# Reading mutations in a nanobody against an archaeal cupin

The target, an archaeal cupin type-2 domain-containing protein: MFRPVLFMEPKSMLEIGEGLKEPFSPFEVCTLDDYHIIVVRFEGSYRRHRHNRDEFFYVLKGTLEIEMELEGGPEKRVLKEGQCAVVRKGVVHRTSSPDGAIIALAEHRAISYEFL

The starting binder, a 115-residue nanobody: EVQLVESGGGLVQAGESLRLSCAASGSIADFALAGWYRQPPGKQREGVAAILIDGRTKYAESVKGRFAISKANAKNTVYLQMNSLRPEDTAVYYCKVVLGYRYYWGQGTQVTVSS

Backbone model:
């Protein structure tokens, strides 16, 4: 078992995200217990999926659209720069960013995805 | 856990063509991105080409017009057609895919272009 680093040097998630050239490829900024914080550049739409754990989204730059399939019917949320949201486990959803976005995510490292 | 196996590398003369293949475990229709990277001798790995889930393609400037990325969902395979090869294209070529905010690499295939 590897011991965690005692101190992480300060990092700018926005600068990391602005340096990413490939959309959807995650960059792991750090870990927090069994969770990790990643930065991802979004471009266009991702596919419908659900996951077995909650997932936190934070918009560092641009806008992120989250379409959800809820019991009351489909709903859509638009997250602007500085806004965050949680998609709960089991909720079928799709994320998209037609104009592009830089997103921070927090999720359990054992999260699994069911793509639809 | 996606497994990727590259093939199609080899030794060719400048001006010739090669087609690289990347066979994937799992459905390539589900990948947010599939792409090719290369590591020239003594240099860092660099991006070559990518195909997004919506079909858009992206290329490094050094290969635009010569290389073409494509995918065949029925065969779970991603291709890199490399035309008009130059000695500078000599590298180990790696397949990369992104699924569920995780990325996976193949083991690489050597491409050597002699003058």
């Amino acid at each position: 078992m590897f011991r965690p680093v005692l101190f992480m040097e300060p990092k700018s998630m926005l600068e990391i995200g602005e340096g990413l050239k490939e959309p959807f490829s995650p960059f792991e900024v750090c870990t927090l217990d069994d969770y990790h914080i990643i930065v991802v550049r979004f471009e266009g739409s991702y596919r419908r999926h659900r996951h077995n754990r909650d997932e936190f989204f934070y918009v560092l730059k641009g806008t992120l659209e989250i379409e959800m399939e809820l019991e009351g019917g489909p709903e859509k949320r638009v997250l602007k720069e500085g806004q965050c949201a949680v998609v709960r486990k089991g909720v079928v959803h799709r994320t998209s960013s037609p104009d592009g976005a830089i997103i921070a995510l927090a999720e359990h490292r054992a999260i699994s995805y069911e793509f639809l | 856990e996606v497994q990727l196996v590259e093939s199609g590398g080899g030794l060719v003369q400048a001006g010739e063509s090669l087609r690289l293949s990347c066979a994937a475990s799992g459905s390539i229709a589900d990948f947010a991105l599939a792409g090719w990277y290369r590591q020239p001798p003594g240099k860092q790995r660099e991006g070559v080409a990518a195909i997004l889930i919506d079909g858009r393609t992206k290329y490094a400037e050094s290969v635009k017009g010569r290389f073409a990325i494509s995918k065949a969902n029925a065969k779970n395979t991603v291709y890199l057609q490399m035309n008009s090869l130059r000695p500078e294209d000599t590298a180990v070529y790696y397949c990369k895919v992104v699924l569920g905010y995780r990325y996976y690499w193949g083991q690489g295939t050597q491409v050597t272009v002699s003058s």

The site combines a largely hydrophobic patch on the target's strands (I38, V40, F42 and L105) with loops carrying E22 to P26, E43 to R47, I111, Y113 and F115. Numbering runs sequentially along each chain, without an antibody scheme.

Every structure and binding outcome here is computed; none is measured. Each design is compared with the template, the best design so far, and its mutations carry forward only if it becomes the new template.

## L99I/Y101F

In CDR3, L99 touches target F115, while Y101 lies against target I38, V40, F42, Y46, L105 and Y113. What follows from reshaping the leucine and removing the tyrosine's hydroxyl?

Predicted affinity is higher, and this design becomes the template. I99 still meets F115. F101 gives up Y46 but keeps the other neighbors and adds target F24 and P26. A plain ring probably suits this greasy pocket better, though I99 may contribute.

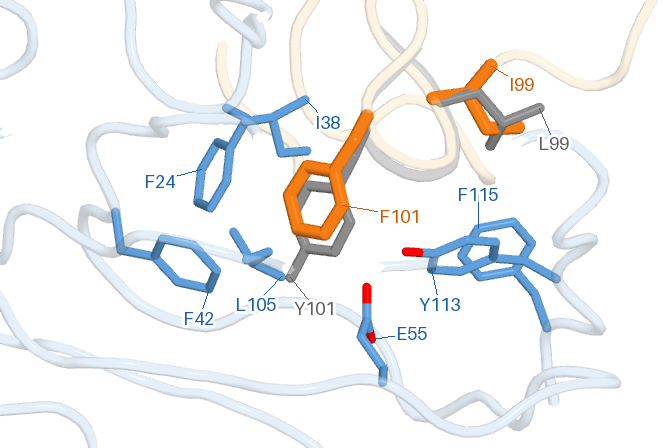
Y101F and L99I near target F24, I38, L105 and F115, with old side chains gray, new ones orange and target residues blue. Only one of the repeated predictions is pictured each time, with dashes for its possible hydrogen bonds; some don't hold up in repeat predictions, and the text doesn't count them.

## F31Q/A34V/R102I

F31 and A34 in CDR1 have no steady partners, while R102 in CDR3 hydrogen-bonds to the target backbone at R109 and I111. How does this combination fare?

It is predicted to bind more weakly, so the template stays. Q31 reaches target R47 and F115, V34 finds no partner, and I102 only grazes target P26, H36, I111 and Y113. Binder A32 loses target F24 and Y46, which may reflect an unsettled CDR1.

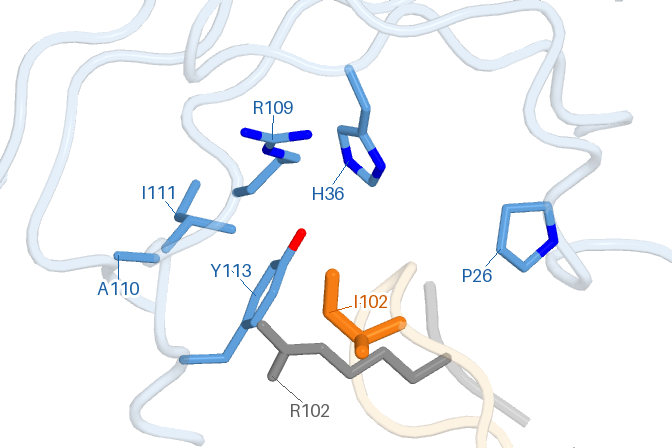
R102I beside target H36, R109, I111 and Y113.

## A29P/A32V

In CDR1, A29 makes a backbone hydrogen bond to target R47, and A32 rests against target F24 and Y46. What do proline and valine do here?

The calculation strongly disfavors them and cannot place the binder reliably. Proline may distort the loop, or valine may crowd the aromatic rings, but neither explanation can be checked.

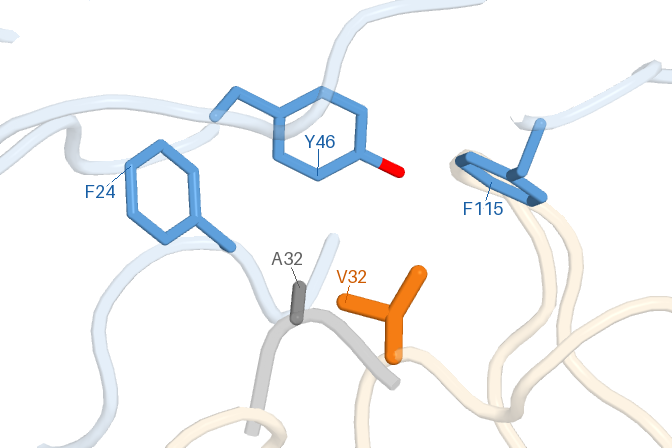
A32V among target F24, Y46 and F115.

## F31Q/R102I/Y103L

F31 lacks a steady partner, R102 bonds to the target backbone at R109 and I111, and Y103 in CDR3 touches target P26. What happens when F31Q and R102I are joined by Y103L?

The design is predicted to bind more tightly and becomes the template. I102 settles against target Y113, while Q31 brushes target R47 and L103 brushes target S25 and P26. Binder F101 gains a backbone hydrogen bond to Y113, but it also does so in F31Q/A34V/R102I. The opposite outcomes suggest that A34V hurts, Y103L helps, or both.

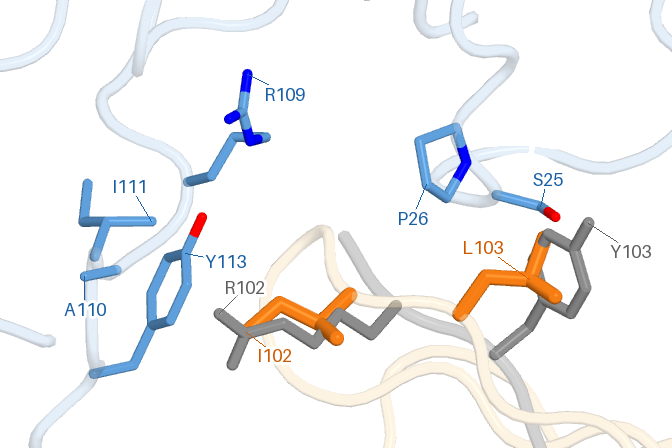
R102I and Y103L near target S25, P26, I111 and Y113.

## D30L/I53L/I102V

D30 in CDR1 now touches target F115, I53 in CDR2 meets target F24, Y46 and R47, and I102 contacts target Y113. Where do these aliphatic replacements lead?

Predicted affinity is much lower, and the template stands. L30 only skims R47, L53 loses R47, and V102 hardly reaches target I111 and Y113. Binder Y37 also loses its hydrogen bond to target E22. Looser contact across the site is a plausible cause.

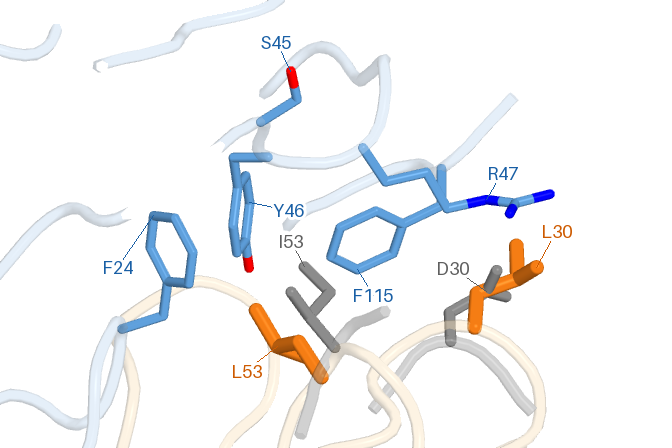
I53L and D30L near target F24, Y46, R47 and F115.

## I53F/I99V/G100I

I53 contacts target F24, Y46 and R47, I99 touches target F115, and G100 in CDR3 makes a backbone hydrogen bond to target Y46. What is the effect of redistributing bulk among them?

The mutations are predicted to weaken binding greatly. F53 keeps Y46 and R47, V99 meets target Y113 and F115, and I100 touches target Y46, H49, Y113 and F115. Yet the backbone bonds from binder position 100 to Y46 and from F101 to Y113 disappear. Glycine may allow a loop shape that isoleucine cannot adopt.

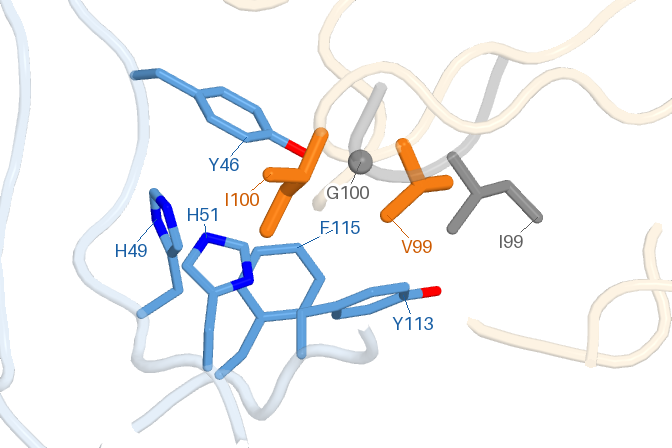
G100I and I99V near target Y46, H49, Y113 and F115.

## D30Y/I99G/I102V

D30 and I99 both touch target F115, and I102 lies against target Y113. How does a larger residue in CDR1 combine with smaller ones in CDR3?

The result is heavily disfavored by the calculation, with no trustworthy binding arrangement. Trimming CDR3 probably removes useful hydrophobic surface, although Y30 could also be responsible.

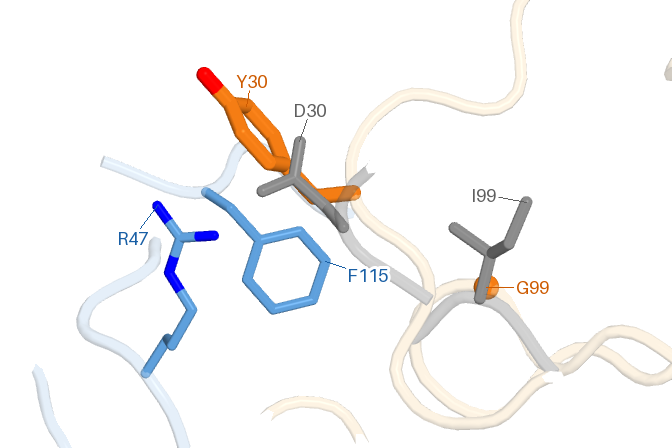
D30Y and I99G beside target R47 and F115.

## L33N/I53F/V98N

L33 in CDR1 touches target E22, V98 in CDR3 touches target S25 and P26, and I53 meets target F24, Y46 and R47. What comes of two asparagines and a phenylalanine?

Predicted affinity is much higher, making this the new template. N33 hydrogen-bonds to E22 and the backbone of target P23. N98 bonds to S25 and the F24 backbone while staying against P26, and F53 keeps the isoleucine's partners. The amides likely satisfy polar groups that hydrocarbon side chains could only cover. No mutation earns sole credit, and I53F also appears in the disfavored I53F/I99V/G100I.

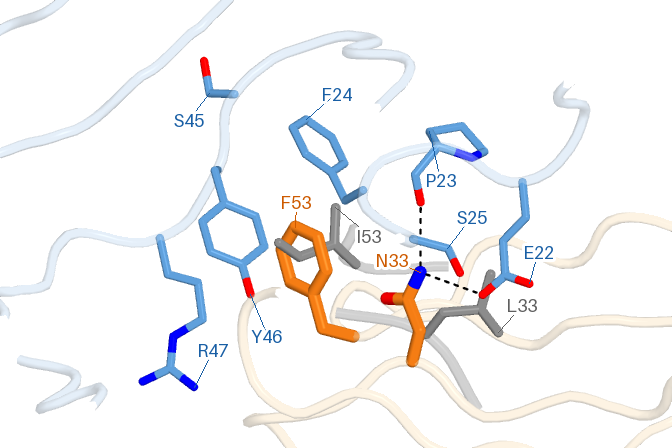
I53F and L33N along target E22, P23, F24, Y46 and R47.

## L52G/R56E/F101L

In CDR2, L52 touches target P23, and R56 forms a salt bridge and a hydrogen bond with target E43. F101 occupies the hydrophobic pocket. What if the charge reverses and the other two side chains shrink?

Binding is predicted to be far weaker, and no dependable complex emerges. E56 would be expected to repel E43, while the smaller residues would give up buried surface. Any of these could matter.

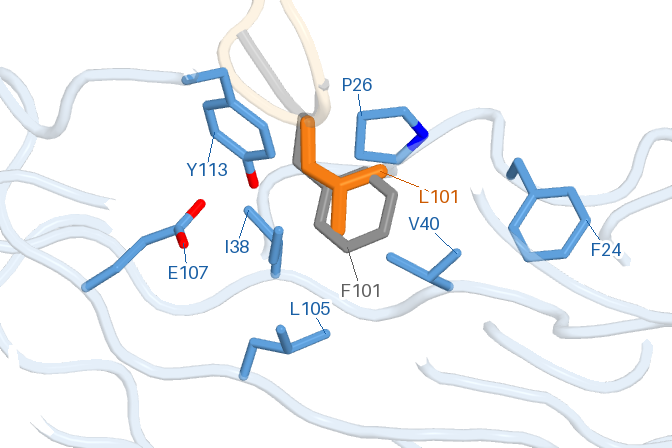
F101L among target F24, I38, V40, L105 and Y113.

## D30E/F101L

D30 now has a salt bridge and a backbone hydrogen bond with target R47. F101 contacts target F24, P26, I38, V40, F42 and L105. How do mutations that preserve charge and hydrophobicity perform?

They are predicted to be very harmful. E30 keeps the backbone bond but loses the salt bridge, L101 no longer reaches F42, and binder N98 lets go of target S25. Length and shape seem to matter as well as chemical class, though the two mutations cannot be separated.

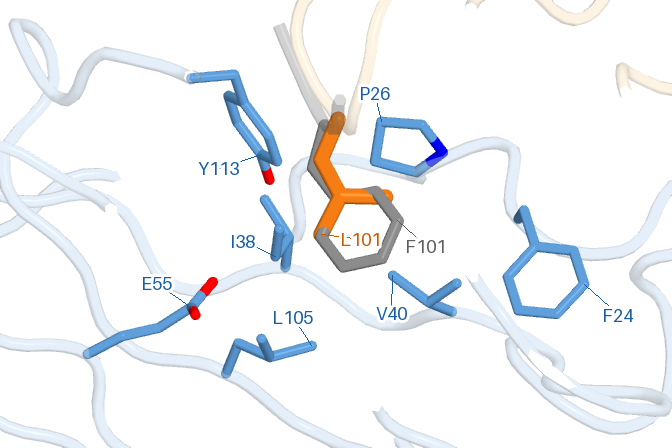
F101L near target P26, I38, V40 and L105.

## Q31W/K96T/N98L

Q31 touches target F115. In CDR3, K96 forms a salt bridge with target E22 and a hydrogen bond with target S25, while N98 bonds to S25 and the target F24 backbone. What do less polar residues bring?

The design is predicted to bind much more weakly. W31 moves to target R47, T96 has no steady partner, and L98 retains only target P26. Binder N33 loses its bond to E22 too. Binder K58 picks up a salt bridge with E22, apparently too little to replace the polar network.

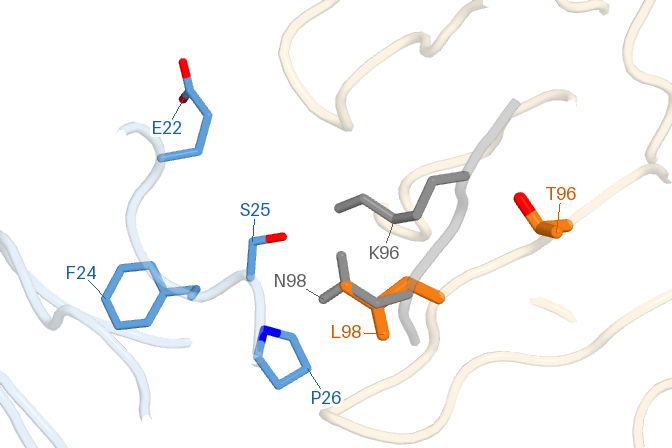
N98L and K96T beside target E22, F24, S25 and P26.

## F53L/F101Y/I102R

F53 lies against target F24, Y46 and R47, F101 sits in the pocket, and I102 touches target I111 and Y113. What happens with leucine at 53 and the starting residues back at 101 and 102?

Predicted affinity falls steeply, and the binder's position becomes uncertain. The two reversions add polar groups at largely hydrophobic contacts, which may be costly, but losing the ring at 53 could be too.

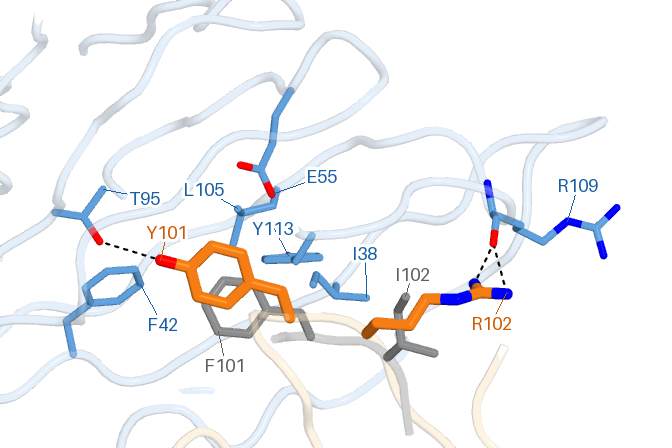
F101Y and I102R near target I38, F42, R109 and Y113.

## Q31F/N33L/F101Y

Q31 touches target F115, N33 hydrogen-bonds to target E22 and P23, and F101 fills the pocket. How does the template respond when all three revert?

The calculation disfavors this by a wide margin. F31 just brushes target Y46, L33 touches E22 and P23 without bonding, and Y101 stays in the pocket but loses target F24. The missing amide at 33 and the added hydroxyl at 101 are both plausible costs.

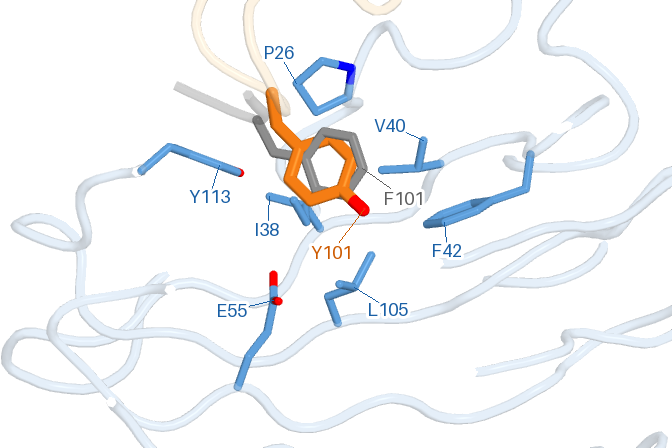
F101Y among target I38, V40, F42, E55 and L105.

## N98Q/I99T/L103I

N98 bonds to target S25 and the F24 backbone, I99 touches target F115, and L103 touches target P26. What do replacements of similar size or chemistry do?

They are predicted to weaken binding sharply, and the binder shifts on the target. Q98 keeps the F24 bond but loses S25, T99 only grazes target Y113 and F115, and I103 stays on P26. Binder N33 loses its bonds to target E22 and P23. The longer amide may push the loops out of register, though the other mutations could contribute.

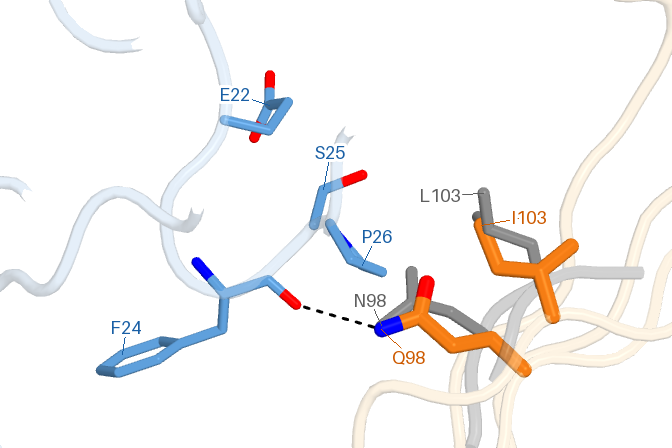
N98Q and L103I along target F24, S25 and P26.

## L52W/K58Y/F101N

L52 and K58 in CDR2 both touch target P23, and K58 forms a salt bridge with target E43. F101 lies in the pocket. What results from aromatics in CDR2 and an amide at 101?

Far weaker binding is predicted, without a credible placement. Asparagine is probably too small and polar for the pocket, and tyrosine cannot replace lysine's charge.

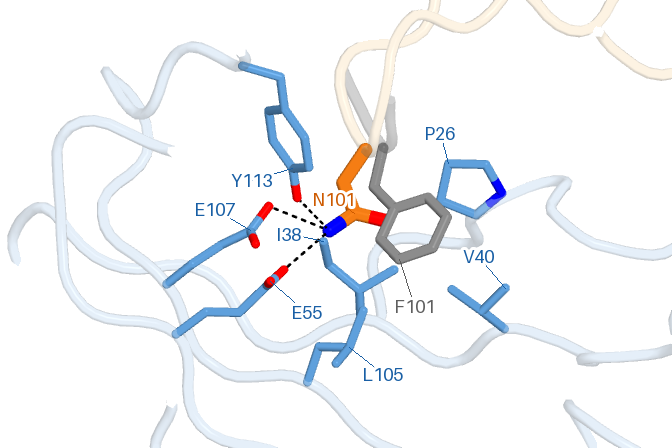
F101N near target I38, V40, L105 and Y113.

## Q31I/F53V

Q31 touches target F115, while F53 meets target F24, Y46 and R47. How do branched aliphatic side chains compare?

Predicted affinity is far lower. I31 scarcely reaches F115, but V53 keeps the phenylalanine's partners and adds F115. Binder D30 loses its backbone bond to R47, and binder Y37 its bond to target E22. The contacts explain the drop only partly; valine may touch the same residues while filling less space.

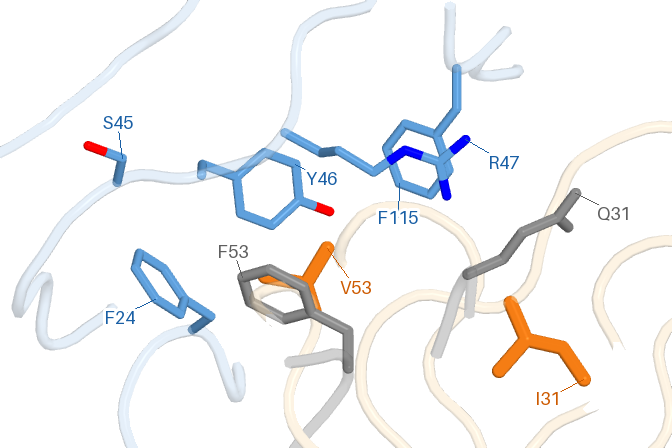
F53V and Q31I near target F24, Y46, R47 and F115.

## R56F/L103F

R56 pairs with target E43 through a salt bridge and a hydrogen bond, and L103 touches target P26. What does phenylalanine at both positions do?

The pair is predicted to be severely harmful and yields no reliable model of the complex. F56 cannot make arginine's polar interactions, a likely cost, and a ring may also fit poorly at 103.

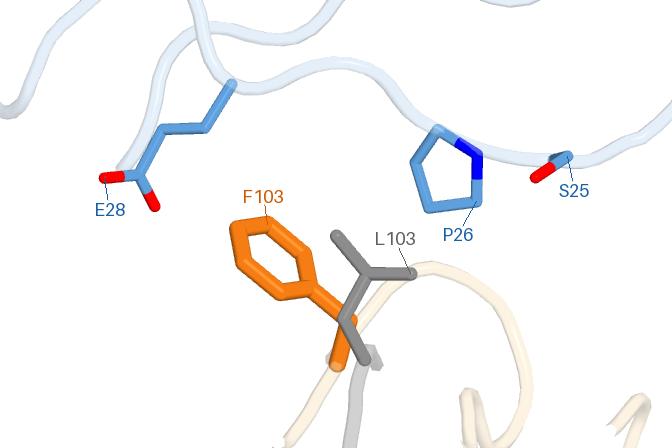
L103F beside target S25, P26 and E28.

## L52Y/N98R/L103K

L52 touches target P23, N98 bonds to target F24 and S25, and L103 touches target P26. What follows from a tyrosine and two positive charges along this loop?

The design is strongly disfavored by the calculation, which leaves its binding geometry unresolved. Arginine may be too long for asparagine's place, but no contacts are available to confirm that.

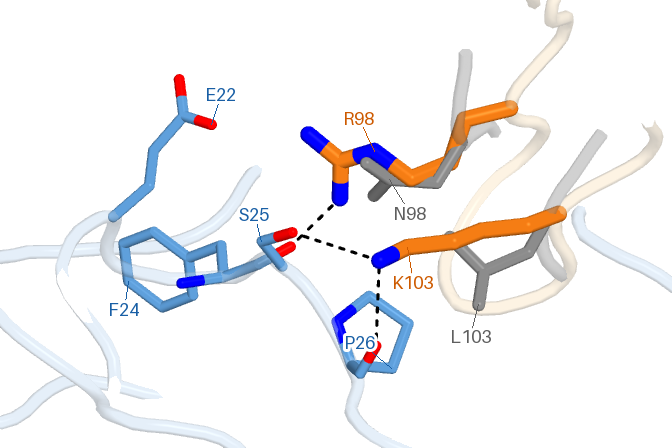
N98R and L103K along target E22, F24, S25 and P26.

## N33L/F101Y

N33 bonds to target E22 and the P23 backbone, and F101 occupies the pocket. What do these reversions do with Q31 left in place?

They are predicted to bind much more weakly, and the template is unchanged. L33 touches E22 and target S25 without hydrogen bonds, and Y101 loses target F42. Q31F is therefore not needed for a large predicted loss, although the roles of N33L and F101Y remain entangled.

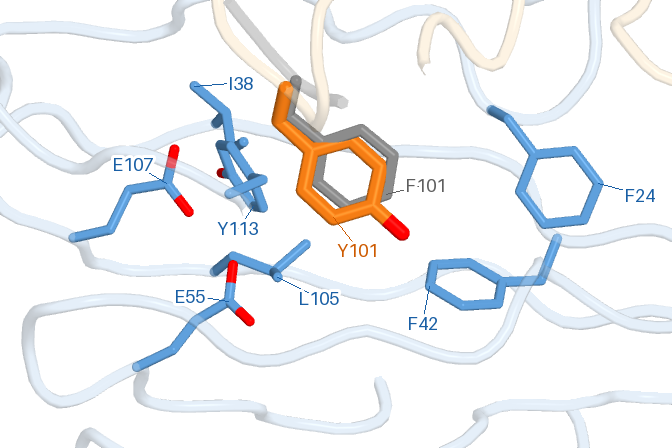
F101Y among target F24, I38, F42, E55 and L105.

## The resulting nanobody

The best design overall comes from L33N/I53F/V98N and carries F31Q/L33N/I53F/V98N/L99I/Y101F/R102I/Y103L relative to the start. It is predicted to bind far more tightly than the starting nanobody, with a confidently modelled interface.

Its sequence: EVQLVESGGGLVQAGESLRLSCAASGSIADQANAGWYRQPPGKQREGVAAILFDGRTKYAESVKGRFAISKANAKNTVYLQMNSLRPEDTAVYYCKVNIGFILYWGQGTQVTVSS

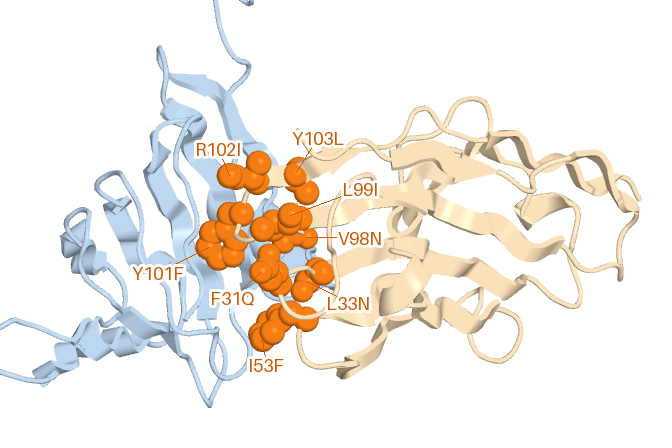
The whole final complex, with the target pale blue, the binder pale orange and side chains that differ from the start as orange spheres.

## What this target wants from a binder

The predictions favor a hydrophobic center with well-placed polar partners around it. Binder F101 fills the pocket formed by target F24, P26, I38, V40, F42 and L105. Around it, binder I99 meets target F115, I102 meets I111 and Y113, and L103 meets P26, while G100 bonds through its backbone to Y46. Binder F53 covers target F24, Y46 and R47.

Along the target's E22 to S25 loop, the predictions favor short amides at binder positions 33 and 98, supported by K96 and framework Y37. Charges pair at the edges: binder D30 with target R47, and binder R56 and K58 with target E43.

Because the mutations always come in groups, these preferences are inferences. The calculation disfavors designs that put tyrosine, leucine or asparagine in place of F101, add bulk at 100, shrink F53 or I99, replace either interface asparagine, or remove the charges that match the target's E22, E43 and R47.